# Shaping a minibinder against a bacterial ferredoxin

Our target is a bacterial ferredoxin: MSKVTTTESKSEAVRKDGHTITVDLDKCISAGPCSIAAPLTFLLRDSDGKAIISDPDGDTLDAVMEAARSCPVLAIIIKDKTGKQLFP

Our starting binder is a 74-residue miniprotein: ETKAKIFKKVAKKFRKKAKEFNKKVRKQAKTSTTTTTTTKAKAIAKITRDAFENTDNADEIAKTITKALEEVLA

The predicted pose of the binder on its target:
Amino acid sequence: MSKVTTTESKSEAVRKDGHTITVDLDKCISAGPCSIAAPLTFLLRDSDGKAIISDPDGDTLDAVMEAARSCPVLAIIIKDKTGKQLFP
Amino acid sequence: ETKAKIFKKVAKKFRKKAKEFNKKVRKQAKTSTTTTTTTKAKAIAKITRDAFENTDNADEIAKTITKALEEVLA
């Protein structure tokens, strides 16, 4: 299982395929659609309902990209294995 | 800032249902193929985005998303 680093300001992990998922917890408003689109990757934290990374390898990359696109405040950043930012 | 306020209102109305949906989908993923679960999740995400684009009314958005979740979970 890939290592997840969650702080007060972000939840971040690198997938086994090399993609990096970063959730900006300061922007996250607990809207929920990202945890619906990639339900194994993102977990709504009980304390504030913000999306943190539970299993960065739990969903397909396509599902993770869809979760990022579903966030209305663009709180999810996706980078490929070369470091290129794919989303936003 | 208007969109952020609308999203917070929707999140408050939707939070409990979203947690129930997430828990159910995670349980289903353990016992079924991830592809089928992912397809339903993608459909809900699309409906959610479309609802936010079609109206600024938080109550209407929340109703649309809740109805879609109930259909997927049924």

The site takes in a short target helix from Pro33 to Ala37, the loops on either side, and strand residues Phe42 and Leu44. Alongside lie a second helix, carrying Asp62, Glu66 and Arg69, and a loop with Pro72 and Val73.

Every structure and outcome here is a computational prediction about the interface, not a measurement. Each variant changes the binder and is compared with the best design so far, our baseline.

## The binder's first helix

We begin with alanine 4 to phenylalanine, lysine 19 to glutamate, arginine 26 to isoleucine and lysine 42 to leucine. The starting design has no reliable placement on the target, so there are no old contacts to describe. This variant is a poorer predicted binder, and we keep the start. It finds no settled position either, so contacts offer no explanation.

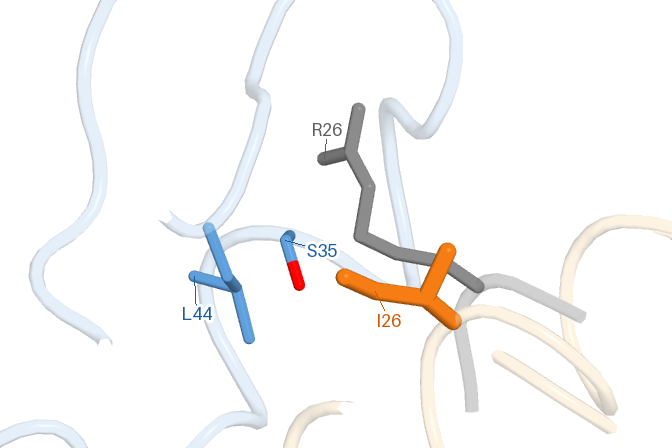
Arginine 26 to isoleucine near target Ser35 and Leu44, with the old binder laid onto the new pose, the old side chain gray, the new one orange and target residues blue. Each close-up shows one of several predicted models, with close polar atoms joined by dashes; the discussion ignores those that don't recur across predictions.

From the same unplaced start, we change asparagine 22 to glutamine, valine 25 to alanine and alanine 18 to asparagine. The modelled interaction gets stronger, giving us a new baseline. Gln22 hydrogen-bonds to the backbone of target Phe42, Ala25 rests on target Ile36 and Pro39, and Asn18 only grazes the surface. A longer polar reach beside a smaller side chain may let the helix settle, though we cannot divide the credit.

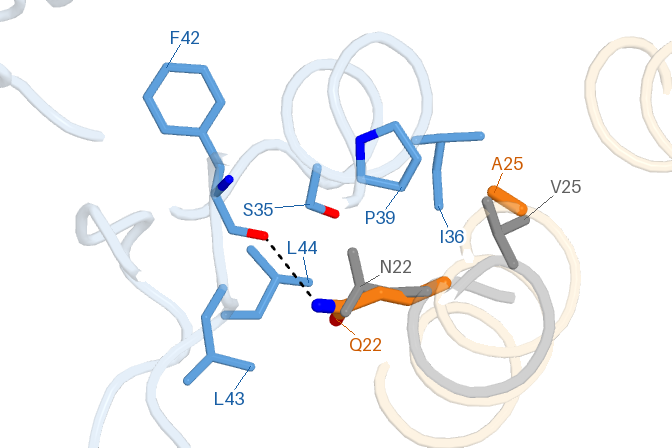
Asparagine 22 to glutamine and valine 25 to alanine, with target Ile36, Pro39 and Phe42.

Now take glutamine 22 to valine, threonine 34 to leucine and alanine 45 to threonine. The old residues touch the target's Phe42 backbone, Thr60 and Ser70, respectively. The combination is predicted to be neutral, so the baseline stands. Val22 trades its hydrogen bond for packing on target Ser35, Leu34 stays on Thr60, and Thr45 hydrogen-bonds to target Glu66. Gains and losses may cancel.

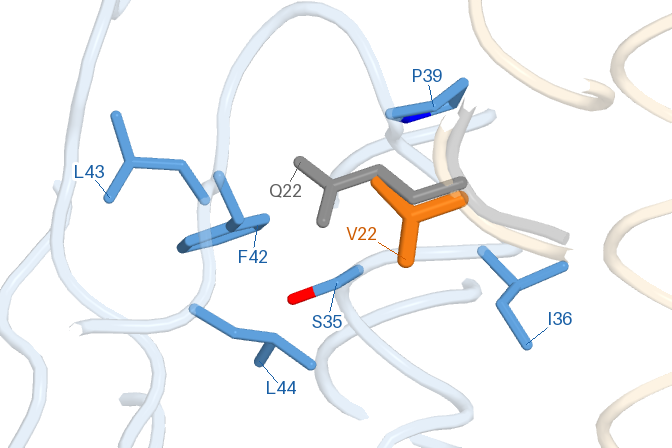
Glutamine 22 to valine, with target Ser35 and Phe42.

Next come alanine 25 to glutamate, arginine 26 to glutamate and threonine 37 to isoleucine. Ala25 sits on target Ile36 and Pro39, Arg26 hydrogen-bonds to the Pro39 backbone and lies against Leu40, and Thr37 has no stable partner. We get a much poorer predicted binder, and discard it. It no longer docks reliably, probably because glutamate brings charge onto a nonpolar patch and cannot donate arginine's hydrogen bond.

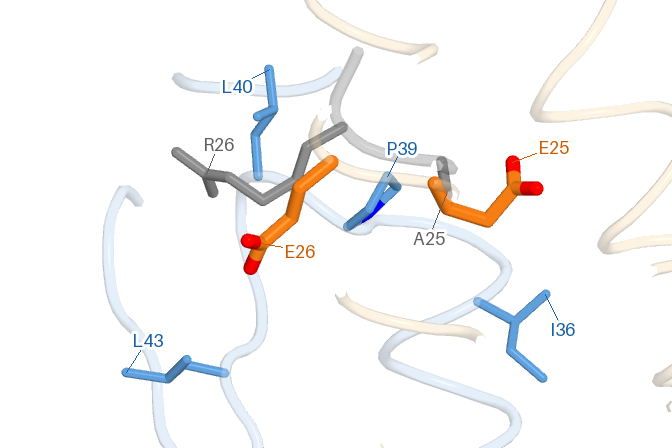
Alanine 25 and arginine 26 to glutamate, with target Ile36, Pro39 and Leu40.

## The edge around target Thr60

On the binder's second helix, we change threonine 34 to lysine and threonine 37 to glutamate. The first touches target Thr60, and the second nothing consistently. The pair is predicted to be helpful, and we adopt it. Lys34 stays on Thr60, while Glu37 meets target Ala63 and, despite the matching charge, Asp59. Binder Thr38 gains a hydrogen bond to Thr60 and contact with Asp62. Better seating, or lysine's affinity for acidic surroundings in the model, may outweigh the repulsion.

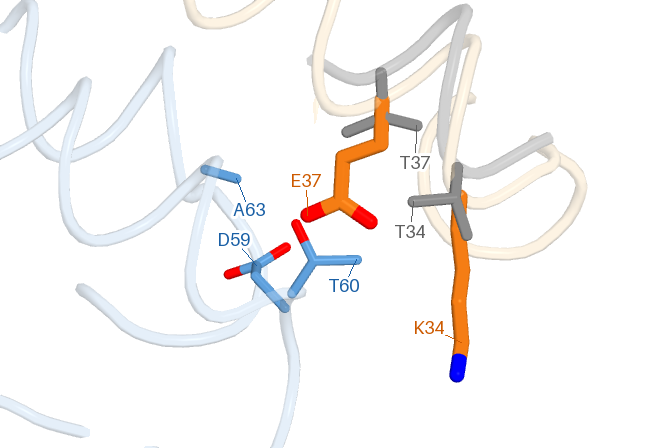
Threonine 34 to lysine and threonine 37 to glutamate, with target Asp59, Thr60 and Ala63.

What about threonine 38 to leucine alone, at the residue making those contacts with target Thr60 and Asp62? It is expected to be a stronger binder and becomes the baseline. Leu38 gives up the hydrogen bond but still packs on Asp62, and binder Glu37 loses contact with target Asp59 and Ala63. Leucine's preference for helices, together with relief of that charge repulsion, could explain the gain.

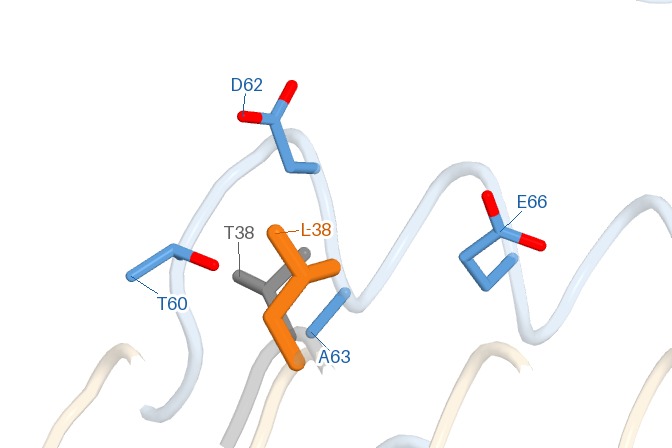
Threonine 38 to leucine, with target Thr60 and Asp62.

## Target Ile29, Pro72 and the short helix

Here we change phenylalanine 7 to tyrosine, alanine 11 to threonine, lysine 19 to isoleucine and leucine 73 to methionine. Phe7 covers target Ile29, Pro72 and Val73, Ala11 touches Ser30, Lys19 brushes Leu44 and Asp46, and Leu73 brushes Ile36. The modelled interaction gets weaker, and we move on without them. Tyr7 keeps the same partners, and Thr11 even hydrogen-bonds to the Ile29 backbone, but binder Phe14 leaves target Pro33. The cause is unclear.

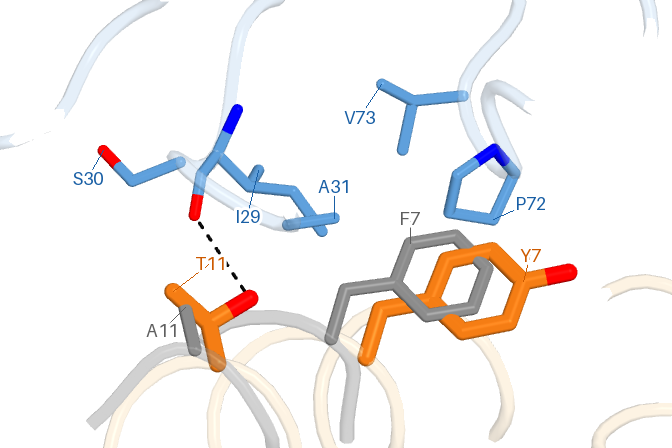
Phenylalanine 7 to tyrosine and alanine 11 to threonine, with target Ile29, Ser30 and Pro72.

Consider alanine 11 to asparagine, asparagine 18 to alanine, serine 32 to threonine and alanine 41 to arginine. On the target, Ala11 touches Ser30, Asn18 now hydrogen-bonds to the Ala31 backbone, and Ala41 nestles among Ala37, Ala63 and Glu66. Binder Ser32 has no steady partner. This set is predicted to be strongly deleterious and is dropped. The bond from position 18 disappears. Arg41 hydrogen-bonds to target Ala37's backbone but loses its other partners, and binder Phe14, Leu38 and Ile44 also lose contacts. Arginine may be too large for that spot.

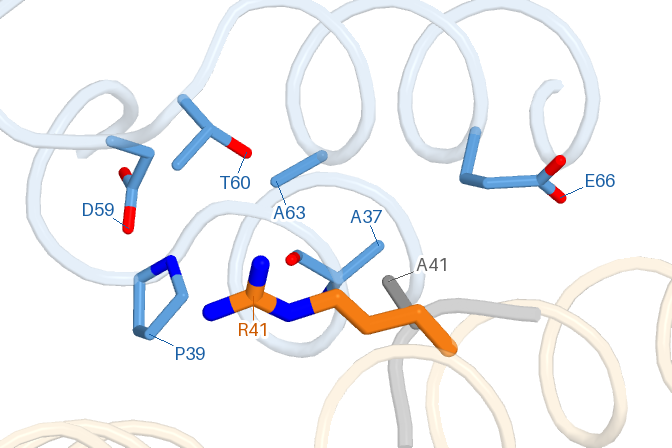
Alanine 41 to arginine, with target Ala37, Ala63 and Glu66.

We turn to phenylalanine 7 to alanine and lysine 40 to methionine. The ring lies across target Ile29, Pro72 and Val73, while the lysine has no regular contact. The result is a poorer predicted binder, so the baseline stays. Ala7 reaches only Pro72, Met40 finds no partner, and binder Glu37 returns to target Asp59. Lost packing or renewed repulsion could be responsible.

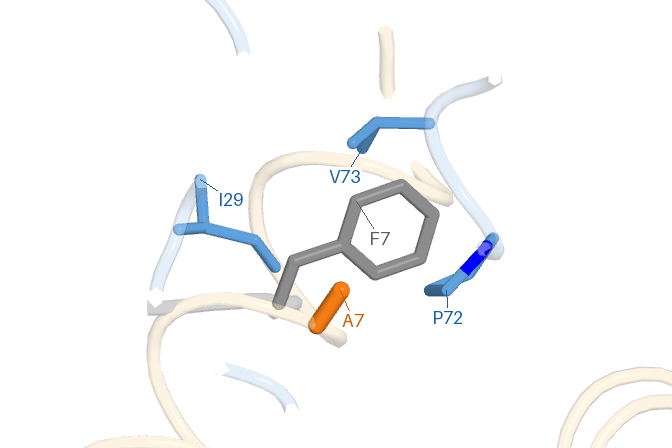
Phenylalanine 7 to alanine, with target Ile29, Pro72 and Val73.

Now try alanine 11 to isoleucine, isoleucine 44 to phenylalanine and leucine 69 to glutamate. Ala11 meets target Ser30, Ile44 fits against Pro33, Ile36 and Ala37, and Leu69 also touches Ile36. The modelled interaction gets far weaker, and none is kept. Ile11 adds target Ala31, but Phe44 loses Ala37, and binder Phe14 and Phe21 come off the short helix. Glu69 puts a charge against target Ile36. Both bulk and charge plausibly disturb this hydrophobic center.

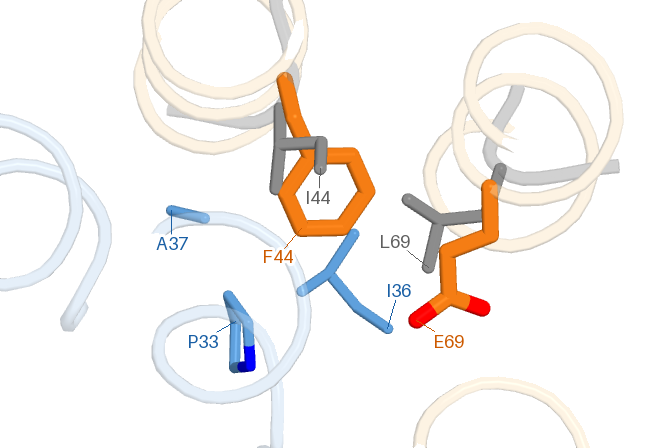
Isoleucine 44 to phenylalanine and leucine 69 to glutamate, with target Pro33, Ile36 and Ala37.

Our next variant has phenylalanine 14 to methionine and phenylalanine 21 to histidine, replacing rings that rest on target Pro33 and Ile36, respectively. These changes are predicted to be harmless, though without benefit, so we leave the baseline alone. Met14 has no lasting contact, while His21 still lies on Ile36. Apparently neither phenylalanine is essential.

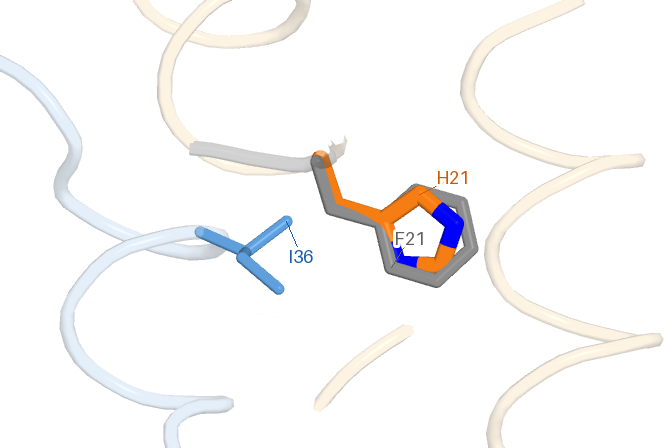
Phenylalanine 21 to histidine, with target Ile36.

## Around the rim of the site

Phenylalanine 14 to methionine comes up again, with alanine 4 to glutamate and arginine 49 to isoleucine. Phe14 touches target Pro33, Arg49 touches Ser70, and Ala4 is free. This is a better predicted binder, and all three carry forward. Ile49 packs on target Arg69, and binder Lys8 gains Ile29, although a few contacts elsewhere lapse. Glu4 and Met14 have no steady partners. Removing a positive charge near Arg69 may help.

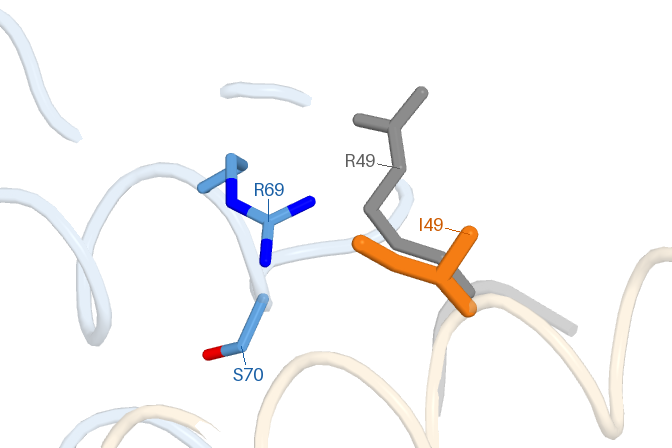
Arginine 49 to isoleucine, with target Arg69 and Ser70.

Then we have glutamate 1 to serine and glutamate 37 to alanine. Glu1 makes no consistent contact, and Glu37 only skims target Pro39. The pair is predicted to be beneficial and joins the baseline. Neither new residue holds on to the target, so contacts do not explain it, though shedding negative charge might suit this acidic surface.

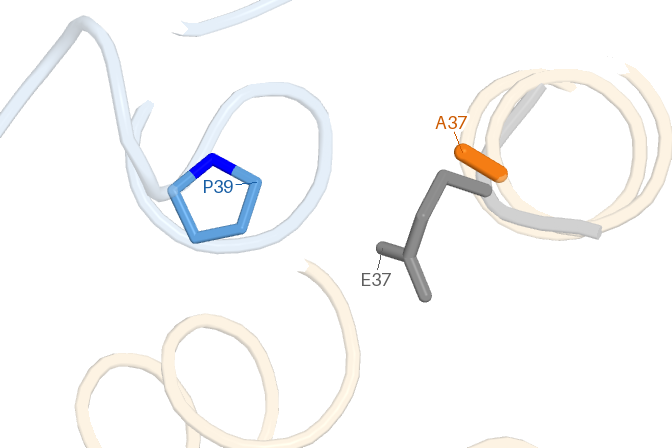
Glutamate 37 to alanine, with target Pro39.

We now combine phenylalanine 7 to alanine, asparagine 18 to threonine, phenylalanine 21 to histidine and alanine 37 to glutamate. On the target, Phe7 covers Ile29, Pro72 and Val73, Asn18 bonds to the Ala31 backbone, and Phe21 touches Ile36. Binder Ala37 is free. The modelled interaction gets stronger, so we keep the set.

Ala7 retains only target Pro72, Thr18 lies on Gly32, His21 stays on Ile36, and Glu37 grazes Pro39. Binder Ala11 and Ala45 gain target Ala31 and Glu66, while binder Lys19 loses a salt bridge to Asp46. The helices may seat differently. Notice that Ala7 earlier belonged to a losing variant and Ala37 to a winning one, so a group's result cannot be assigned to each member.

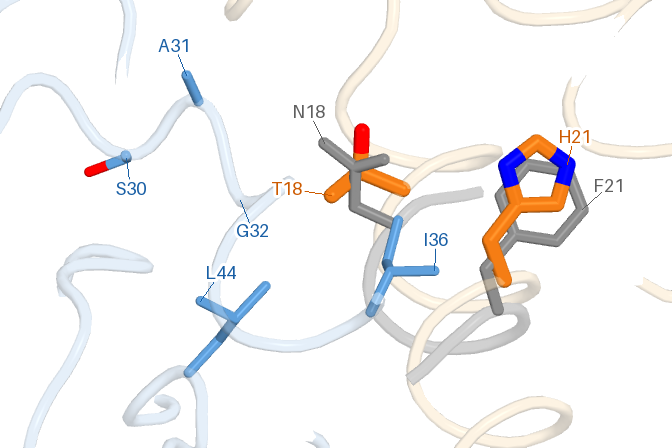
Asparagine 18 to threonine and phenylalanine 21 to histidine, with target Ala31, Gly32 and Ile36.

## Across the target's two helices

Take alanine 25 to leucine and lysine 34 to asparagine. The alanine touches target Ile36 and Pro39, and the lysine touches Thr60. We expect a much weaker binder from this model, and set it aside. Asn34 keeps Thr60, but Leu25 loses Pro39, and binder His21, Gln22 and Ile44 lose contacts along the short helix. Binder Arg15 gains backbone hydrogen bonds elsewhere, to no avail. Leucine probably props the surfaces apart.

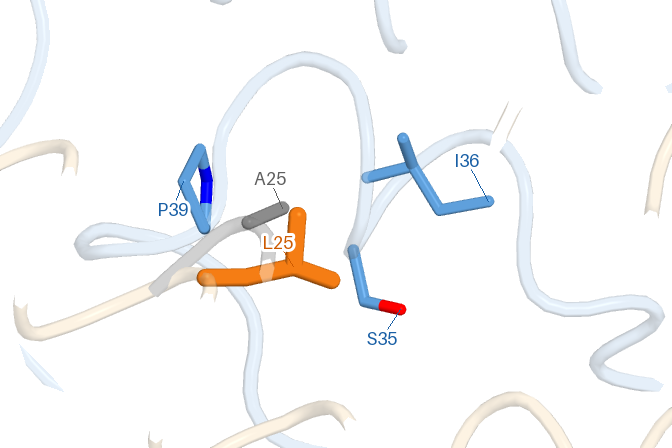
Alanine 25 to leucine, with target Ser35, Ile36 and Pro39.

Next are lysine 42 to glutamate, isoleucine 44 to leucine and phenylalanine 52 to arginine. Lys42 lies against target Glu66, Ile44 against Ile36 and Ala37, and Phe52 against Pro72. Together they are predicted to be very harmful, and the baseline holds. No dependable docking remains. Glu42 would face a like charge, and Arg52 would replace a ring well suited to proline, but we cannot single out a cause.

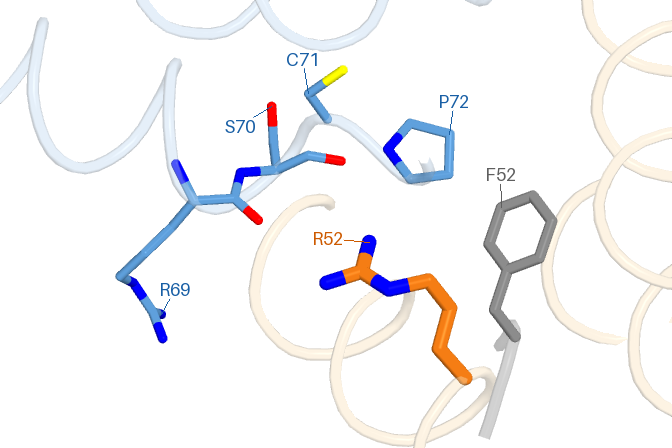
Phenylalanine 52 to arginine near target Arg69 and Pro72, with the variant laid onto the earlier design's pose.

Another variant has alanine 29 to valine, threonine 48 to tyrosine and isoleucine 49 to glutamate. Their present target partners are Leu40, Pro33 and Arg69, respectively. It is a far poorer predicted binder and goes no further. Val29 adds target Pro39, Tyr48 reaches Pro72 instead of Pro33, and Glu49 forms no stable pair with Arg69. Binder Ala7, Ala11 and Ala25 lose contacts while Arg15 and Lys19 gain polar ones, suggesting that the extra bulk shifts the binder.

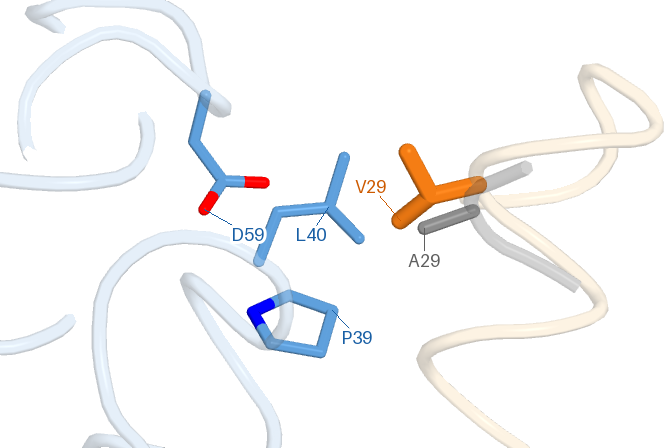
Alanine 29 to valine, with target Pro39 and Leu40.

Now consider glutamate 4 to alanine, alanine 29 to isoleucine, leucine 38 to valine and alanine 41 to threonine. On the target, Glu4 now touches Val73, Ala29 touches Leu40, Leu38 covers Asp62 and Ala63, and Ala41 sits among Ala37, Ala63 and Glu66. The modelled interaction weakens sharply, so we reject them. The binder has no convincing placement. Three of the new side chains branch close to the backbone, which may crowd tight contacts and destabilize the helices.

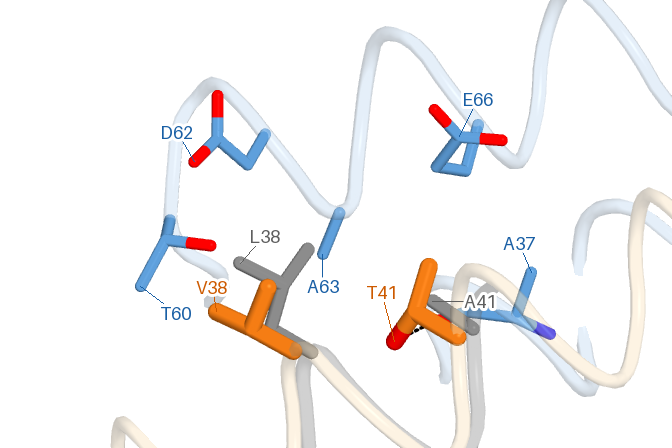
Alanine 41 to threonine and leucine 38 to valine, with target Ala37, Asp62, Ala63 and Glu66.

We also test isoleucine 44 to tyrosine by itself, where the isoleucine packs on target Ile36 and Ala37. This change is predicted to be highly deleterious, and isoleucine stays. Tyr44 touches Pro33 and Ile36 but loses Ala37. Binder His21 and Ala25 come off Ile36, and Gln22 leaves Ser35, despite new polar contacts from Lys19 and Gln22. As with phenylalanine here, the ring seems to displace its neighbors.

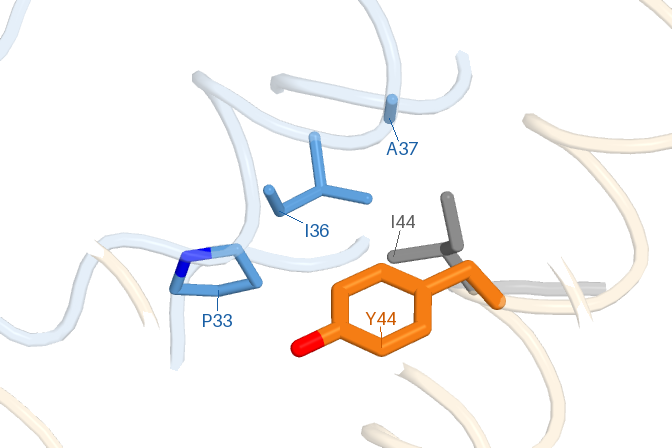
Isoleucine 44 to tyrosine, with target Pro33, Ile36 and Ala37.

## What this surface asks of a binder

The best design is the baseline that introduced Thr18 and His21. It is a far better predicted binder than the start, with a confidently modelled interface.

Its sequence is: STKEKIAKKVAKKMRKKTKEHQKKARKQAKTSTKTTELTKAKAIAKITIDAFENTDNADEIAKTITKALEEVLA

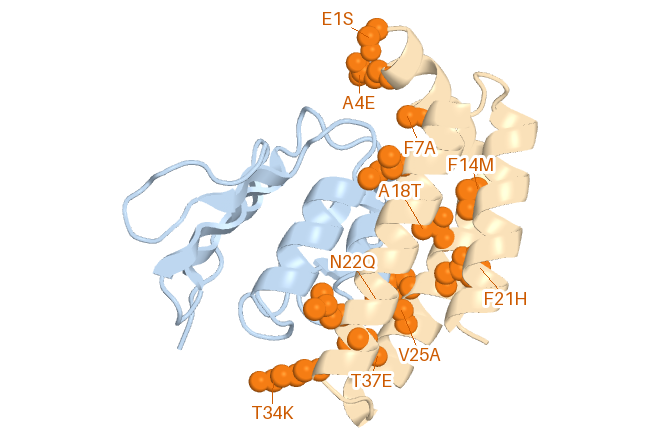
The final complex, with the target pale blue, the binder pale orange and side chains that differ from the start as orange spheres.

The predictions favor two helices fitted closely around the target's Ile36 and Ala37. Binder Ile44 supplies a compact hydrophobic side chain there, with His21 alongside. Alanine suits binder positions 25, 29 and 41, against target Pro39, Leu40 and Ala63, although larger residues there were only tried with other changes.

Around that center, the models favor binder Leu38 on target Asp62, Lys42 by Glu66, Ile49 on Arg69 and Phe52 on Pro72. Binder Arg26 donates a hydrogen bond to the target's Pro39 backbone, while Thr18, Gln22 and Thr48 provide close contacts from uncharged polar side chains. Large rings at binder positions 7, 14 and 21 appear dispensable.

The predictions argue most directly against a bulky ring at binder position 44. They also discourage enlarging the closely packed alanines, placing charge against target Ile36 and Pro39, or facing target Glu66 with another acid. In these models, extra hydrogen bonds and salt bridges do not make up for lost packing at the center.